The target, a bacterial NRDE family protein: MCSIVILRQSDNEWPLIIGANRDEMASRKCLPPGRHWEDRPHVFAGKDLEAGGTWLGINTEGLVVAIMNRMDTLGPMEDKRSRGELVLEALDHADASESLNALIEIEKDSYRGFNMFIGDNLNAYWIKSDESSSFIEYFNIPDGLSMITAYDRNDISSGRIKNYLSKFSLATTPEPSKDEWQDWETLLGSTYCHNNEPLSAMCVKTDIGFQTVSSCLIAVPGFQPNRGSKKPVFRYANGSPDIHSFEELEI

The starting design, a 69-residue minibinder: GISLDDIIRDDPFMKALEKEASKLRAKLAAGEATPEEEAKLQRLEALADEYLRRRYGEDNARAYRRKIR

The site centred on a hydrophobic patch formed by target residues L199, I208 and F210, flanked by the acidic E197 and D207 and by a loop running from M71 to P76. The binder met it mainly with helices 2 and 3. All structures and effects described here came from computational prediction, and binding was never measured. Each variant was compared with its parent, the best design up to that point.

## Variant 1: E50H

Binder E50, in helix 3, lay against target E197 and L199 and hydrogen bonded to the L199 backbone. Histidine here was predicted to diminish binding. The variant could not be placed reliably on the target. Although the mutation removed a negative charge close to E197, losing the glutamate's hydrogen bond may have cost more.

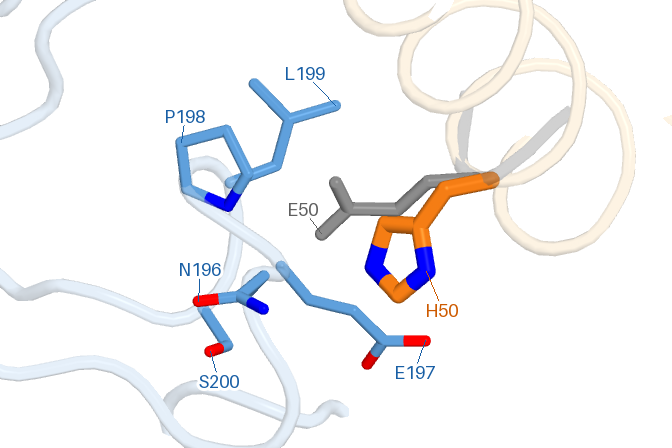
E50H overlaid on the parent's pose, with the old side chain gray, the new one orange and target residues N196 to S200 blue. Dashes in these pictures mark polar contacts in a single prediction; the text goes by what most predictions agree on, which may be fewer bonds.

## Variant 2: Y51R

The next binder residue, Y51, rested on target L199. With arginine in its place, the variant was a poorer predicted binder. No dependable pose emerged, but a flexible, charged side chain is probably a poor substitute for an aromatic ring against leucine.

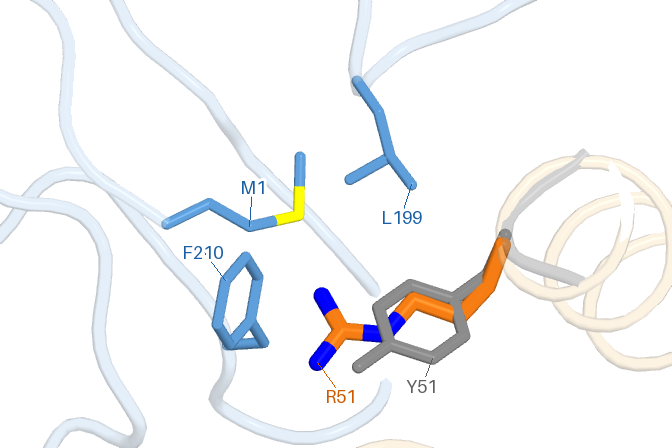
Y51R overlaid on the parent's pose, with target M1, L199 and F210.

## Variant 3: E50D

This mutation kept the charge of binder E50 but shortened the side chain that reached the target's L199 backbone. Predicted binding was reduced, and the binder's placement became uncertain. Charge alone seemed insufficient, perhaps because aspartate fell one carbon short of making the hydrogen bond.

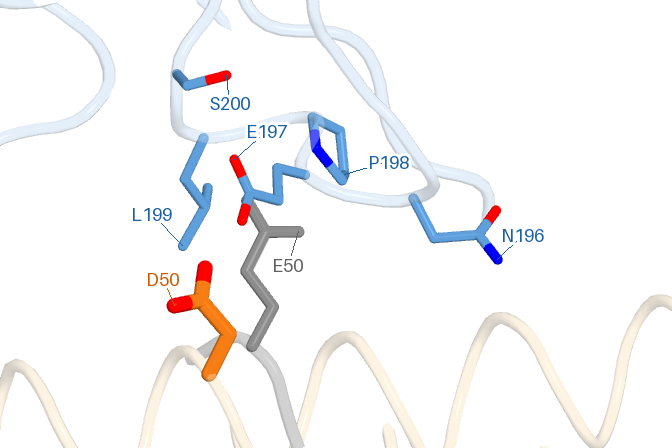
E50D beside target E197, P198 and L199.

## Variant 4: F13V

In helix 2, binder F13 contacted target L199, I208 and F210. Changing it to valine was expected to enhance affinity, and this variant became the parent. V13 sat against target M25 and F210, while binder A16 gained contact with I208 and binder Y51 with F210. The smaller side chain may have let both helices settle more closely onto the patch.

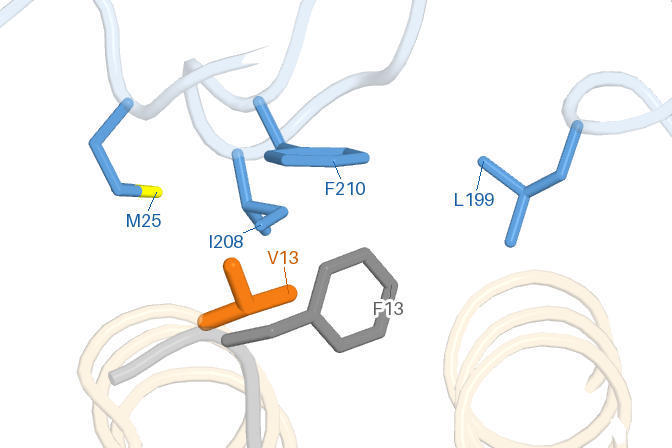
F13V among target M25, L199, I208 and F210.

## Variant 5: E50A

On the new parent, alanine removed most of the binder side chain that lay along target E197 and L199. Predicted binding was sharply reduced, with no reliable pose. A methyl group cannot hydrogen bond and offers little packing surface, which probably outweighed any relief of charge repulsion.

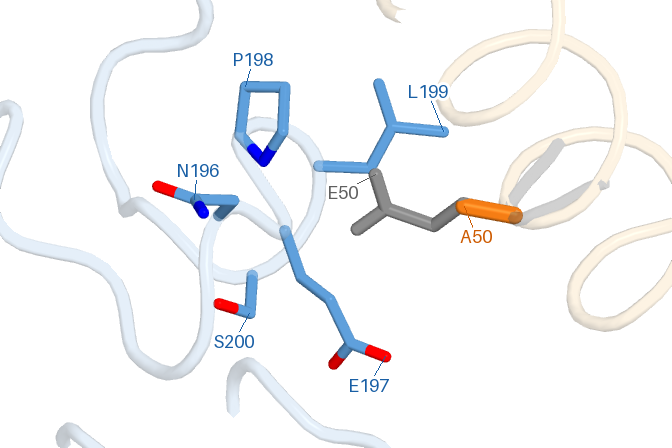
E50A overlaid on the parent's pose, near target E197 and L199.

## Variant 6: A16K

Binder A16, in helix 2, sat against target I208. Lysine made this a far poorer predicted binder, and the complex was too uncertain to interpret. In a space suited to a methyl group, a long, charged side chain would probably clash or become partly buried.

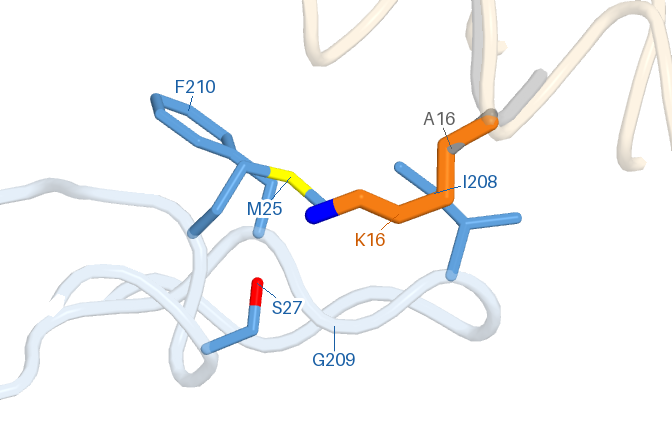
A16K overlaid on the parent's pose, with target M25, I208 and F210.

## Variant 7: E50F

Phenylalanine put an aromatic ring where binder E50 had touched target E197 and bonded to the L199 backbone. This was expected to reduce affinity greatly, and no trustworthy pose was found. Together with histidine, aspartate and alanine, it suggested that the position needed both glutamate's reach and its ability to accept a hydrogen bond.

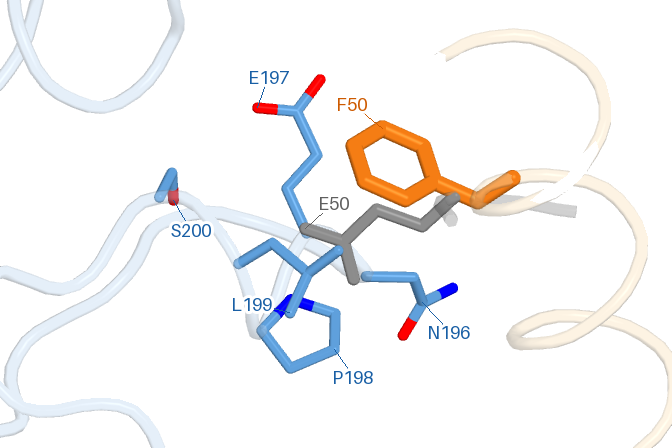
E50F alongside target residues N196 to S200.

## Variant 8: P12L

Binder P12, in helix 2, only grazed target M25. Leucine was predicted to diminish binding severely, leaving the binder without a well-defined placement. So slight a contact did not explain the loss. Proline restricts the backbone and may have helped shape this end of the helix.

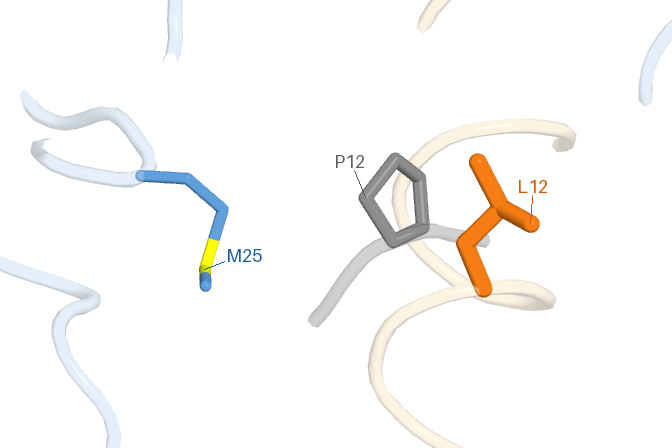
P12L overlaid on the parent's pose, next to target M25.

## Variant 9: I2M and R55N

In the parent, the binder's loop residue I2 touched target T73 and G75. Binder R55, in helix 3, lay against target M1 and shared a backbone hydrogen bond with D72. Mutating them to methionine and asparagine, respectively, improved predicted binding, and both mutations were carried forward.

M2 only brushed target P76, and N55 kept the bond to D72. Binder R54 traded its salt bridge with target E197 for a hydrogen bond to the L199 backbone, and binder N60 bonded to the backbone of target T73. This rearrangement may explain the gain, but neither mutation could be credited alone.

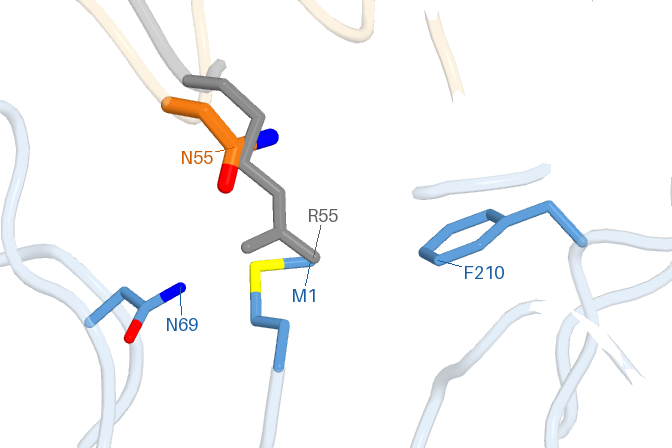
R55N with target M1, N69 and F210.

## Variant 10: G57D

Binder G57, in the loop after helix 3, made marginal contact with target M71. Aspartate was expected to reduce affinity. D57 found no lasting partner, and binder N60 lost its bond to target T73, although binder M2, N55 and Y56 gained packing on target L74 or G75. Glycine may have allowed a turn that aspartate adopted less easily.

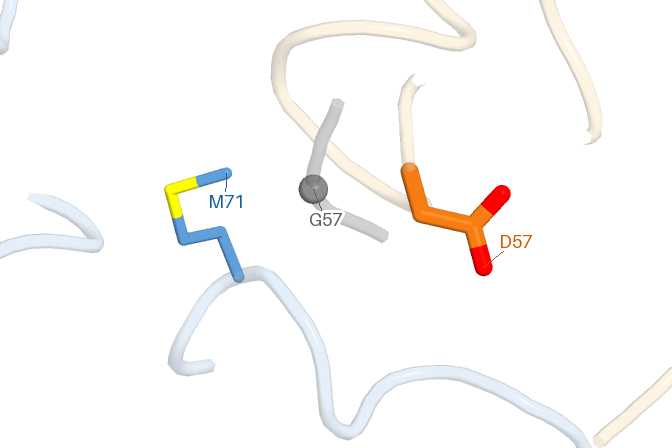
G57D near target M71.

## Variant 11: I7Q

In helix 1, binder I7 leaned on target P76. The glutamine variant was a poorer predicted binder. Q7 still touched P76, so the contacts gave no clear explanation, though a polar amide may suit the nonpolar proline ring less well.

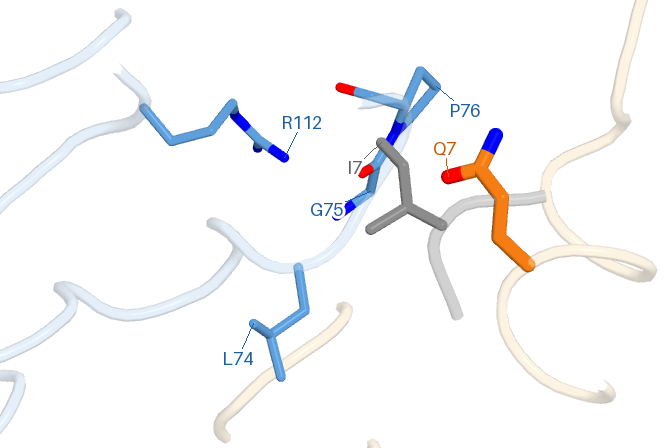
I7Q with target L74, G75, P76 and R112.

## Variant 12: Y51I

Binder Y51 now spanned target L199 and F210. Predicted binding was reduced when isoleucine replaced it. I51 scarcely reached L199, binder A16 lost target I208, and binder R54 lost its hold on L199. New contacts from binder M2 and Y56 to the target loop did not compensate. As with arginine, the loss suggested that the broad ring helped seat the binder.

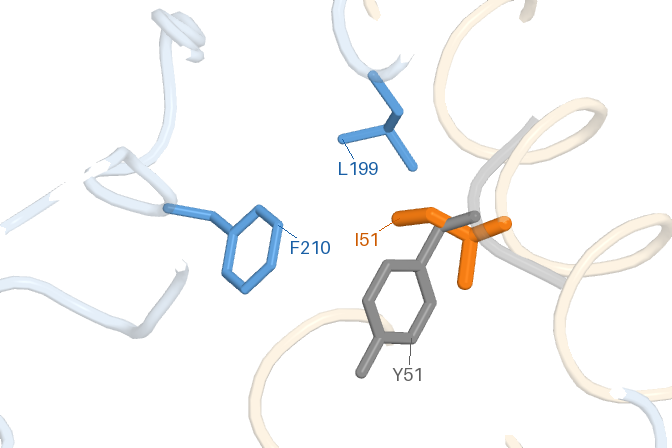
Y51I beside target L199 and F210.

## Variant 13: R43N

Binder R43, in helix 3, formed a salt bridge with target D207. Asparagine left predicted binding essentially unchanged, and the parent was kept. N43 only skimmed target N196, and the backbone bond between binder N55 and target D72 also disappeared. The salt bridge probably contributed little, as is common where water competes for the charges.

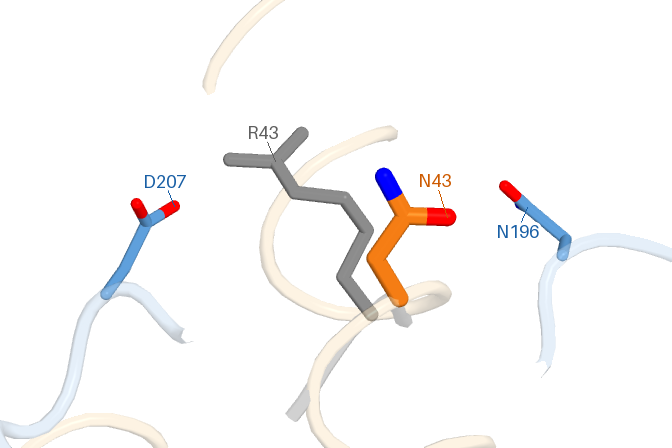
R43N with target N196 and D207.

## Variant 14: R54I

Binder R54, in helix 3, lay against target L199 and hydrogen bonded to its backbone. Isoleucine was predicted to boost binding, and the variant became the parent. I54 packed against target M1 and L199 and made a backbone hydrogen bond with D72. Binder L47 gained target P198, binder Y51 gained L74, and binder N55 bonded to the T73 backbone as N60 let go of it. A compact hydrophobic side chain probably fitted between methionine and leucine better than a charged one.

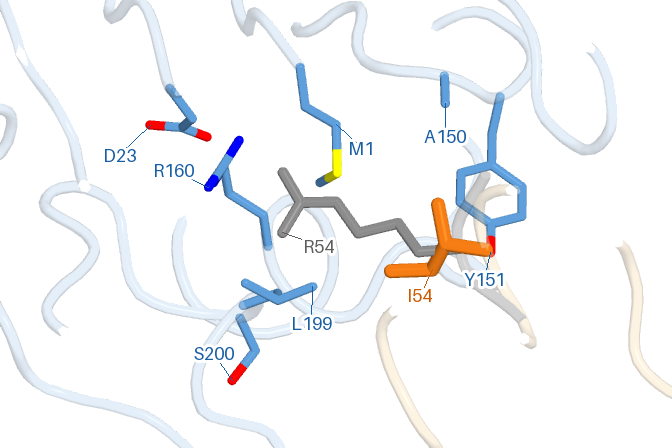
R54I among target M1, A150, Y151, L199 and S200.

## Variant 15: L44S and A46K

In helix 3, binder L44 lightly touched target D207 and I208, while A46 rested on target N196. With serine at 44 and lysine at 46, predicted binding stayed about the same, and neither was kept. S44 had no consistent contact, whereas K46 lay along N196 and bonded to the backbone of target N195. Elsewhere, binder L47 lost target I208, and binder M2 replaced I7 against G75. Gains and losses may have cancelled, or both positions may have mattered little.

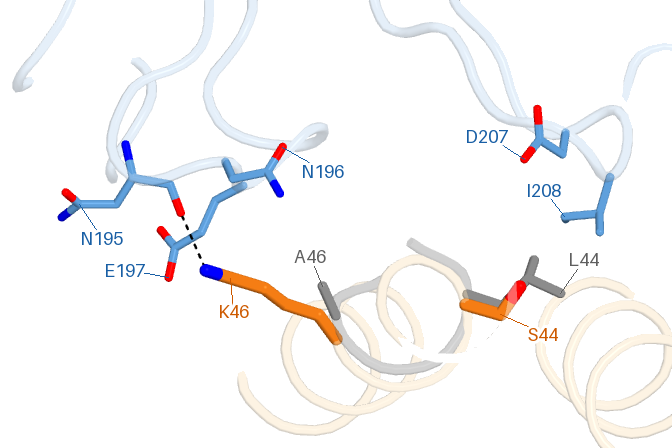
L44S and A46K with target N195, N196, D207 and I208.

## Variant 16: A46E and Y56F

Binder A46 contacted target N196, and Y56, at the end of helix 3, contacted target L74. Glutamate at 46 with phenylalanine at 56 made no appreciable difference to expected affinity, so the parent stood. E46 barely reached N196, and F56 made only glancing contacts with target M71, D72, T73 and R112. Binder I7, L47 and Y51 also lost some packing, so the contacts did not readily explain the tolerance.

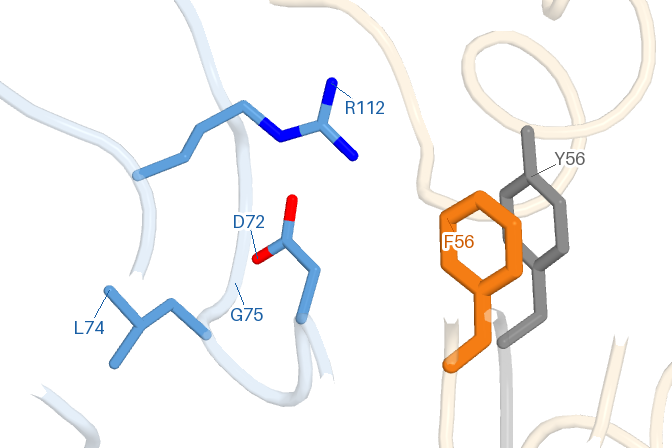
Y56F with target D72, L74, G75 and R112.

## The final design

Variant 14 was the best overall. It carried I2M, F13V, R54I and R55N and was a far better predicted binder than the starting design.

Its sequence: GMSLDDIIRDDPVMKALEKEASKLRAKLAAGEATPEEEAKLQRLEALADEYLRINYGEDNARAYRRKIR

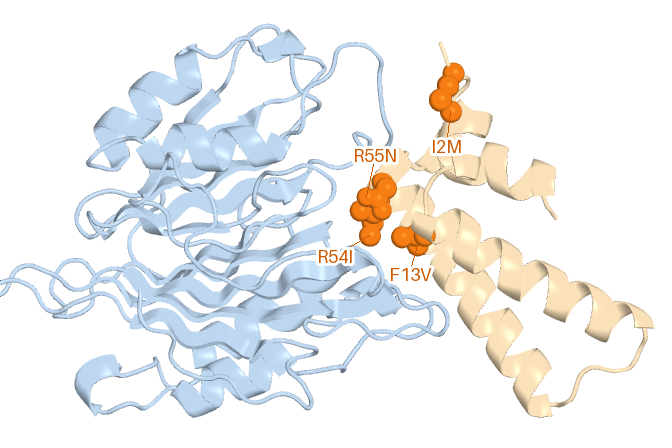
The final complex, with the target pale blue, the binder pale orange and the side chains that differ from the start as orange spheres.

## What this target wants

The predictions favored a closely fitted hydrophobic face over target L199, I208 and F210. Binder helix 2 supplied a compact valine at 13, a small alanine at 16 and leucine at 17. Helix 3 supplied leucine at 47, an aromatic tyrosine at 51 and a branched isoleucine at 54. Among the polar residues, glutamate at 50 was preferred to every replacement tried, despite its closeness to target E197. Along the target loop from D72 to P76, the favored arrangement had a nonpolar residue at binder position 7 and backbone hydrogen bonds from 54 and 55.

The predictions argued against replacing binder E50 or Y51, putting a bulky ring at 13, placing long, charged side chains at 16 or 54, and giving up P12 or G57, which probably shaped the backbone. Binder positions 43, 44, 46 and 56 tolerated the mutations tried, with no predicted gain in affinity.